# A minibinder against a bacterial SCP2 domain-containing protein

A tryptophan on a short helix marks the binding site on this bacterial SCP2 domain-containing protein, with a phenylalanine and an arginine about a turn further along. All structures are computed, and each effect reflects how a prediction model rates the interface, with nothing measured.

Target sequence: MTTTTDTESAVAEFRRLSDSDPEIQAHGRYFSCSFLWDMEEKTFLFRMHRGKIEELVVDPGPLEGYDFAVRASADTWREFGRPVPAPMFHGIWAATFRRDMRLEGDLLVLMQNLRCVTRQIELLRTTGPLV

Starting binder, 68 residues: NREIEELIKALIRRYYEEELKPYLGGKELEFDEEDARAMKKFIHKYYPSVSKERIRELAEEVLKEINQ

A model of the two together, with the target as the first chain:
């Protein structure tokens, strides 16, 4: 279980890695959208502006708006973030179709930014779990 | 309409090419009924104007294109 202080550290490190990631910088000039990562035990709201994390909110209020959400059990997110995930935990479509990940909201915005969002999720394999 | 179907095909193509095919070790990607059922359920929820039967056809089209 990750404590609040541990979460703040993990979020800060993740933010640093995401904002400096060469792939996101190369492909993310128009990566400007907002989304949730719902990890069951904690929820993270991302507000992206031109490939940088402008805001990252832990456990946002219920009235916060966003373009899309990626939801799954904490165990799925932990598996997703392993260096070599088990089959079907290695991509958001595989986990959505064959495991318990649920995509909600504006799929067009997700698809338009899929490379950058996918890369951010892959960074969990470097930072370790946020939950 | 045609634009919605192209988005659906793009979604399916990313799943097949980027998430399934790399883990097949060179084997040809085969049509899977469980996969089709999951894709139909998800995609139809978001694009109800496109029938589940049509979604299956689109998945088959993408698979054929990938295996050429």
């Amino acid at each position: 279980m990750t404590t609040t202080t541990d979460t703040e550290s993990a979020v800060a490190e993740f933010r640093r890695l995401s904002d400096s990631d060469p792939e996101i910088q190369a492909h993310g000039r128009y990566f400007s959208c907002s989304f949730l990562w719902d990890m069951e035990e904690k929820t993270f709201l991302f507000r992206m502006h031109r490939g940088k994390i402008e805001e990252l909110v832990v456990d946002p209020g219920p009235l916060e708006g966003y373009d899309f959400a990626v939801r799954a059990s904490a165990d799925t997110w932990r598996e997703f973030g392993r260096p070599v995930p088990a089959p079907m935990f290695h991509g958001i479509w595989a986990a959505t179709f064959r495991r318990d990940m649920r995509l909600e909201g504006d799929l067009l915005v997700l698809m338009q930014n899929l490379r950058c969002v996918t890369r951010q999720i892959e960074l969990l394999r470097t930072t370790g779990p946020l939950v | 309409n045609r634009e919605i179907e192209e988005l659906i095909k793009a979604l399916i193509r990313r799943y097949y090419e980027e998430e399934l095919k790399p883990y097949l070790g060179g084997k040809e990607l085969e049509f899977d009924e469980e996969d089709a059922r999951a894709m139909k359920k998800f995609i139809h929820k978001y694009y109800p104007s496109v029938s589940k039967e049509r979604i299956r056809e689109l998945a088959e089209e993408v698979l054929k294109e990938i295996n050429q």

The starting design, which is the first running best, lays helices 1 and 2 across the target's Trp93 and Phe97. Below, residues numbered up to 68 belong to the binder, and higher numbers to the target.

## The Arg98 edge and the backbone around Trp93

Trial 1, E34K in helix 2, ranks about level with the start. Glu34 rests against the target's Arg98, whereas lysine finds no lasting partner. The charge reversal is tolerated, which suggests that this acid contributes little, and the start remains the running best.

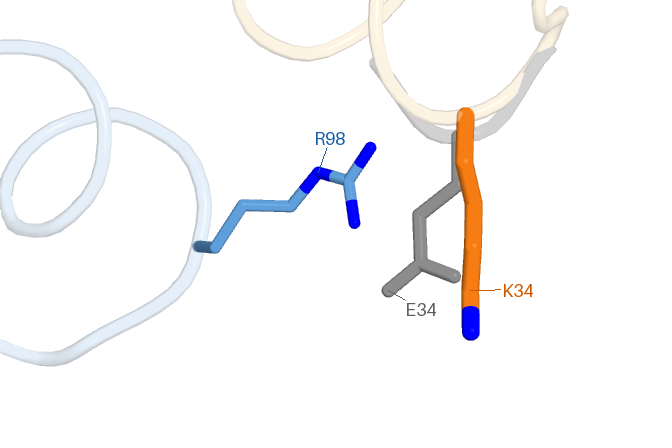
E34K beside the target's Arg98, with the old side chain in gray, the new one in orange and the target in blue. Dashes in these pictures mark polar contacts in a single prediction; the text counts only contacts that most of the models share.

With E19D in helix 1, trial 2 has lower predicted affinity. Glu19 hydrogen-bonds to the target backbone at Ile92, Trp93 and Ala94, where the first turn of a helix offers amide groups to a carboxylate. Aspartate, one carbon shorter, loses the bond to Ile92 and the packing against Trp93, so reach probably matters.

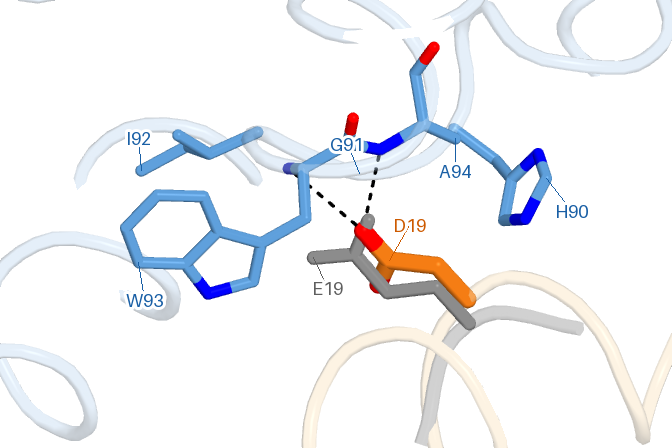
E19D with the target stretch from His90 to Ala94.

Trial 3 makes the loop change D32H, and predicted affinity is about the same. Histidine gives up the salt bridge from Asp32 to the target's Arg98 and has no stable contact of its own. The binder's Asp35 also pairs with that arginine, which may cover the loss. Asp32 stays.

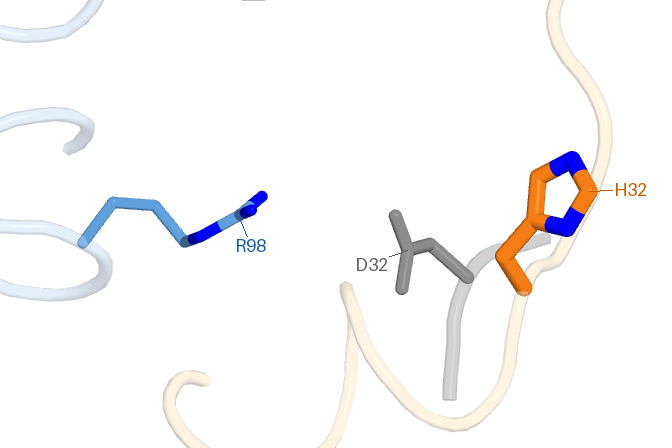
D32H with the target's Arg98.

## The hydrophobic face from Trp93 to Met111

Trial 4, D35G+F42P in helix 2, is predicted to bind worse. Glycine removes a salt bridge to Arg98. Phe42 lies among the target's Trp93, Thr96, Phe97, Leu103 and Leu107, of which proline reaches only Phe97. Both new residues also tend to destabilize helices, and the trial cannot divide the cost between them.

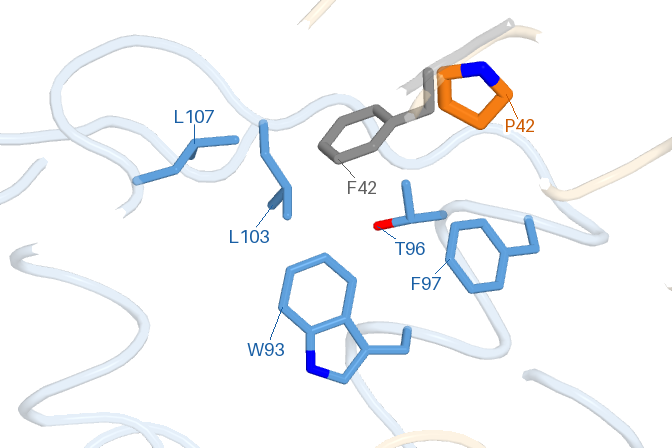
F42P with the target's Trp93, Thr96, Phe97, Leu103 and Leu107.

In trial 5, L11I in helix 1 ranks higher and becomes the running best. Isoleucine keeps leucine's contacts with Trp93 and Met111 but leaves Phe97, while the binder's Arg14 now meets Trp93. Branching closer to the backbone may let the helix settle better against the tryptophan.

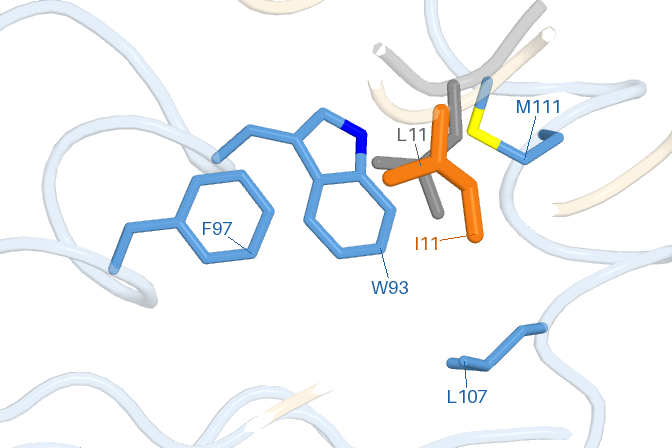
L11I with the target's Trp93, Phe97, Leu107 and Met111.

Trial 6 alters the adjacent position with A10I and ranks lower. Alanine and isoleucine both only graze the target's Met111, but the contact between Arg14 and Trp93 disappears. The extra bulk seems to disturb nearby packing without adding any.

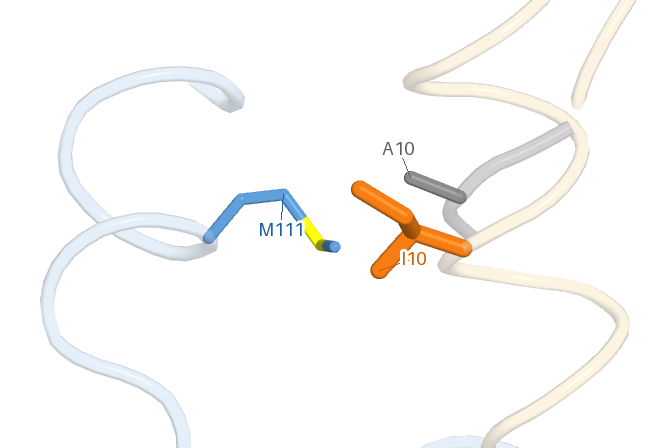
A10I with the target's Met111.

Y15L, in helix 1, gives trial 7 a far lower predicted affinity. Tyr15 spans the target's Trp93, Ala94 and Phe97, a largely aromatic surface that suits a flat ring. The leucine variant cannot be placed reliably on the target, so its contacts are unknown, but hydrophobicity alone appears insufficient here.

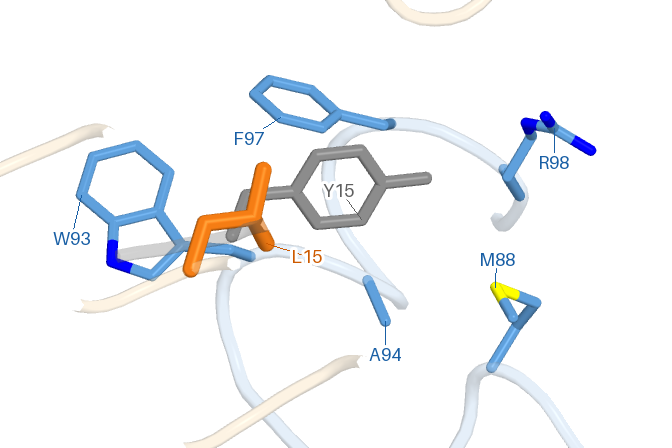
Y15L with the target's Met88, Trp93, Ala94, Phe97 and Arg98.

Trial 8, I11F, is predicted to bind far worse. Ile11 fits against Trp93 and Met111, and with phenylalanine there is no trustworthy model of the complex. Since leucine and isoleucine are both accommodated, the ring may simply be too large for the space.

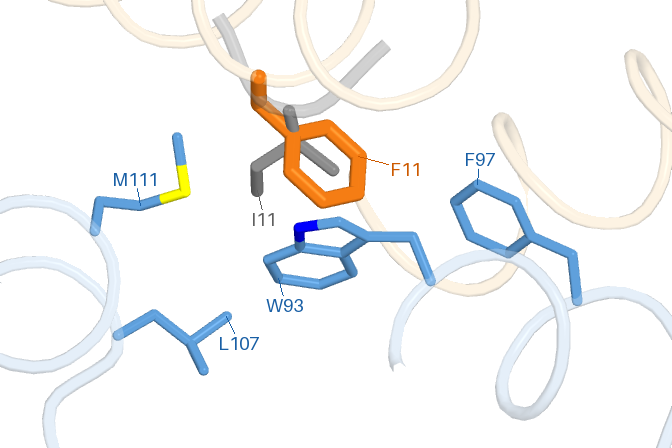
I11F with the target's Trp93, Phe97, Leu107 and Met111.

## Around His90 and Phe97

Trial 9 puts E19W into helix 1, and predicted affinity is lower. Tryptophan leans on the target's Met88 and Ala94 but makes none of glutamate's hydrogen bonds to the stretch from His90 to Ala94. Together with E19D, this suggests that the site prefers a carboxylate at glutamate's length.

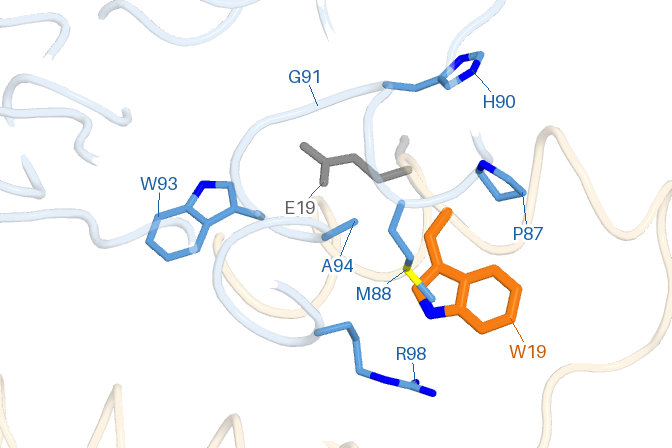
E19W with target residues including Met88, His90, Trp93 and Ala94.

In trial 10, I43F in helix 2 is predicted to bind better and is carried forward. Ile43 has no consistent contact with the target, whereas phenylalanine reaches Phe97, plausibly adding favorable packing between rings. The target's Arg98 also gains a hydrogen bond from Tyr15 and a salt bridge from Asp32, which may contribute.

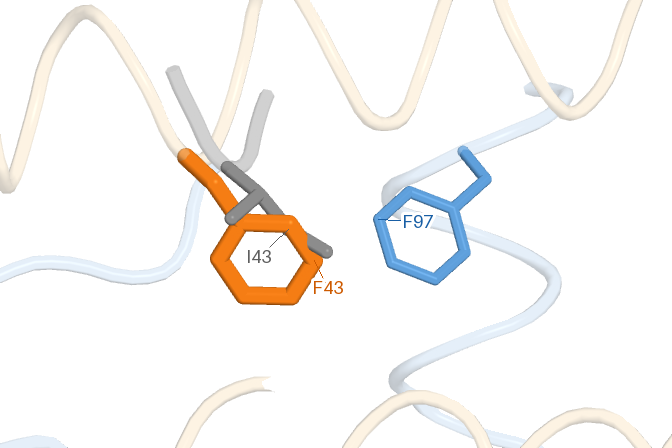
I43F with the target's Phe97.

## Leu114 and the Leu103 strand

Trial 11 combines R14I+E34D, one change in each contacting helix, and ranks about the same. Position 14 stays on the target's Leu114 and trades Trp93 for Met111, while either acid at 34 only brushes Arg98. The links from Tyr15 and Asp32 to Arg98 and from Leu7 to Leu108 are lost at no evident net cost. Neither change is kept.

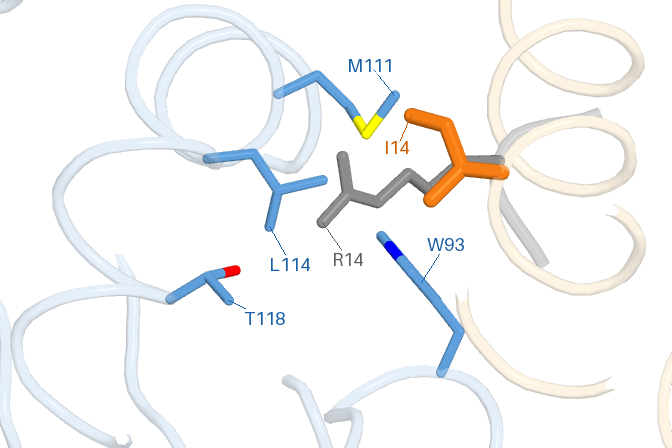
R14I with the target's Trp93, Met111, Leu114 and Thr118.

With Y46R in helix 2, trial 12 has higher predicted affinity and becomes the running best. Tyr46 hydrogen-bonds to the target backbone at Leu103, Glu104 and Gly105 and lies against Glu104 and Leu107. Arginine retains only the bond to Leu103, so the contacts do not explain the gain.

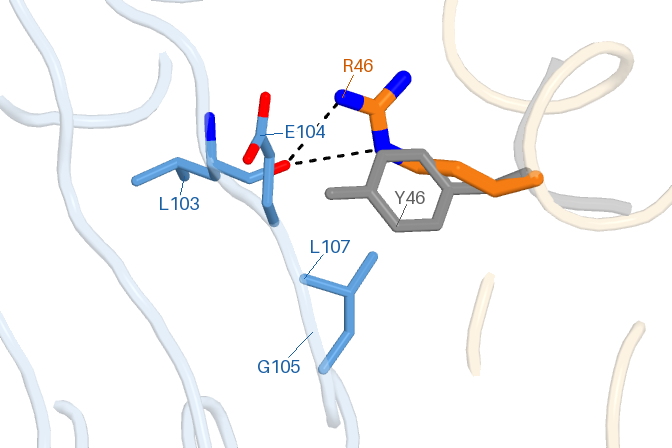
Y46R with the target's Leu103, Glu104, Gly105 and Leu107.

## The aromatic center and its periphery

Trial 13, Y15R+F43Y, ranks far lower. In the running best, Tyr15 covers Trp93, Ala94 and Phe97, and Phe43 meets Phe97 from helix 2. Both changes bring more polarity to this nonpolar patch, but no dependable bound structure emerges, and this trial alone cannot separate their effects.

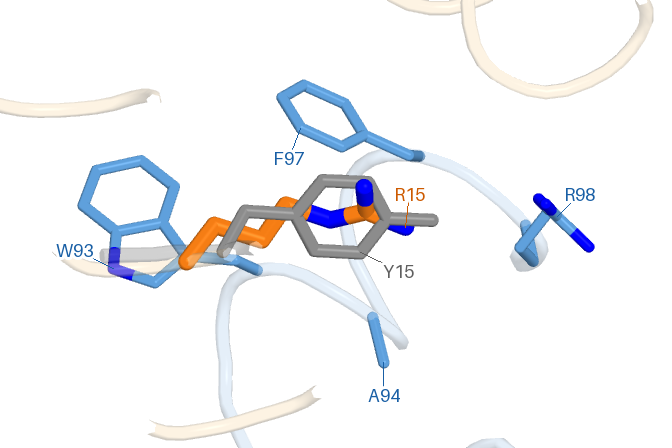
Y15R with the target's Trp93, Ala94, Phe97 and Arg98.

Trial 14 introduces L7F early in helix 1 and is predicted to bind about as well. Either side chain touches the target's Leu107, Leu108 and Met111, so the ring reaches nothing new. Elsewhere, Glu34 gains a salt bridge to Arg98 and Ile11 parts from Leu107. Leu7 is retained.

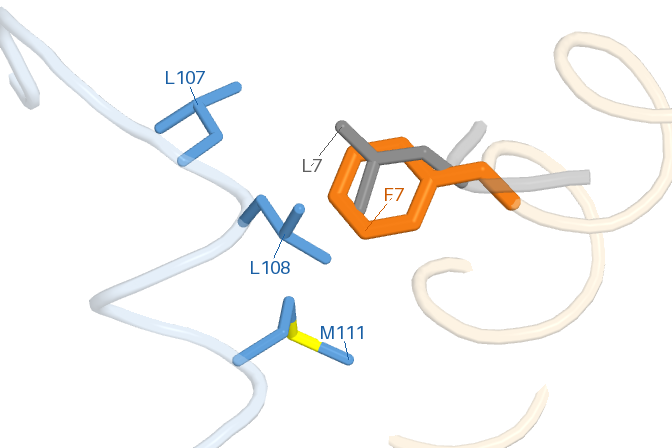
L7F with the target's Leu107, Leu108 and Met111.

Y23D, at the other end of helix 1, leaves predicted affinity essentially unchanged in trial 15. Tyrosine rests on the target's loop residue His90, which aspartate hardly reaches. Glu34 replaces Asp32 as a partner of Arg98, and Leu7 loses Leu107. The ring at 23 looks dispensable, though the change is not adopted.

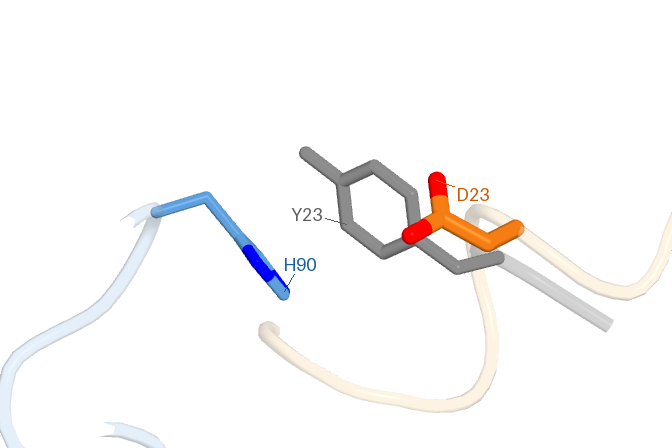
Y23D with the target's His90.

Trial 16, E61K in helix 3, ranks alongside the running best and does not replace it. Neither glutamate nor lysine holds a contact with the target, as expected for a position away from the interface.

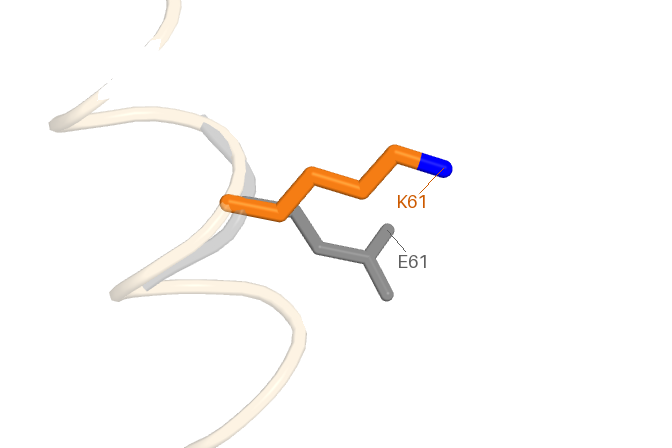
E61K, with no target residue near enough to draw.

## The helix 1 face from Leu114 to Arg98

Trial 17 makes R14Y+Y23L, both in helix 1, and is predicted to bind better, so the pair enters the running best. Arg14 at this stage touches only Leu114, while tyrosine covers Trp93 and Met111 as well. Leu23 keeps the contact with His90, and Glu34 settles against Arg98. Broader nonpolar coverage at 14 is a plausible cause, but neither change is tested alone.

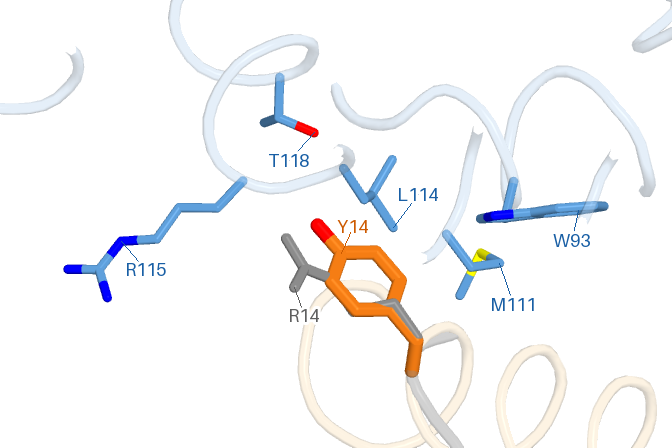
R14Y with the target's Trp93, Met111, Leu114, Arg115 and Thr118.

In trial 18, Y15R by itself gives far lower predicted affinity. Arginine keeps Ala94 and Phe97 but loses Trp93, and its positive charge lies close to the target's Arg98. Contacts from Ile11 to Leu107 and Leu20 to Met88 also go, as does the backbone hydrogen bond from Glu19 to His90. Repulsion probably unsettles the helix, and this change could account for trial 13 as well.

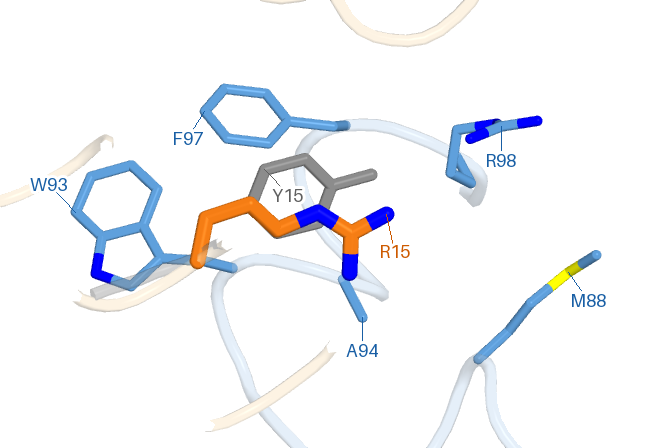
Y15R with the target's Met88, Trp93, Ala94, Phe97 and Arg98.

Trial 19, Y15D+F42L, ranks about the same and is not carried forward. Asp15 still touches Trp93 and Phe97 and forms a salt bridge with Arg98, which may offset the missing ring in a way that leucine and arginine cannot. In helix 2, Leu42 keeps only Trp93 and Phe97. Hydrogen bonds from Glu19 to Ile92 and Arg46 to Leu103 are lost, while Leu20, Leu23 and Phe43 find new packing, so the level result may hide opposing effects.

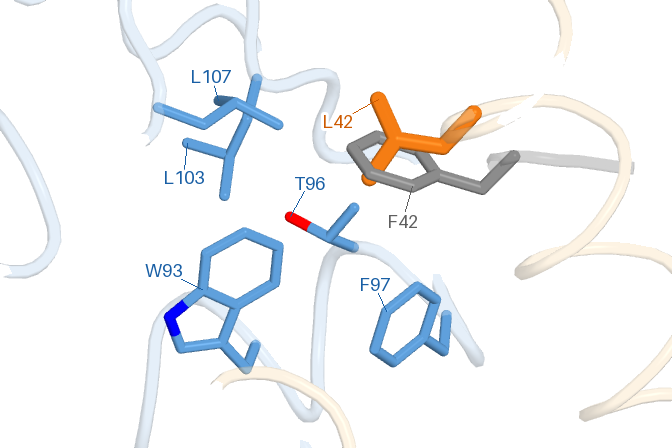
F42L with the target's Trp93, Thr96, Phe97, Leu103 and Leu107.

## The whole interface

The best design overall comes from trial 17. It carries L11I+R14Y+Y23L+I43F+Y46R, ranks far higher than the start and has a confidently predicted interface.

Final binder: NREIEELIKAIIRYYYEEELKPLLGGKELEFDEEDARAMKKFFHKRYPSVSKERIRELAEEVLKEINQ

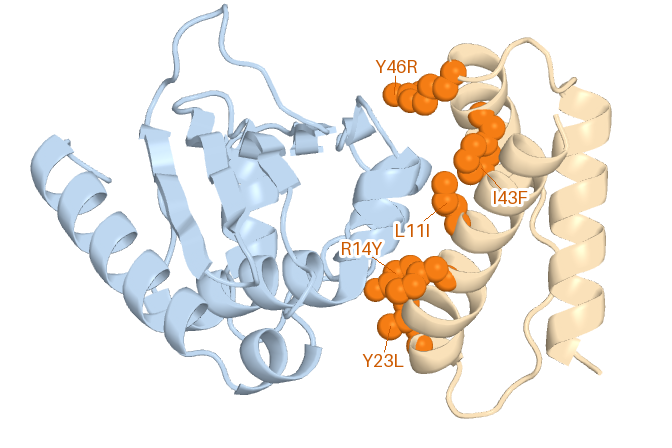
The final complex, with the target in pale blue, the binder in pale orange and side chains that differ from the start as orange spheres.

The predictions favor a binder that surrounds the target's Trp93 and Phe97 with fitted nonpolar side chains: isoleucine at 11, tyrosine at 15, and phenylalanine at 42 and 43. Aspartate at 15 with leucine at 42 is a comparable alternative. Leucine or phenylalanine at 7 extends the patch over Leu107, Leu108 and Met111, and Tyr14 and Leu23 are favored as a pair.

Among polar contacts, they favor glutamate at 19 to cap the target helix beginning at Ile92, and arginine over tyrosine at 46 beside the Leu103 strand. Acids suit the neighborhood of Arg98, although those at 32 and 34 can each be replaced. The changes to avoid are arginine or leucine at 15, phenylalanine at 11, isoleucine at 10, a shorter acid or a bulky ring at 19, and glycine at 35 combined with proline at 42.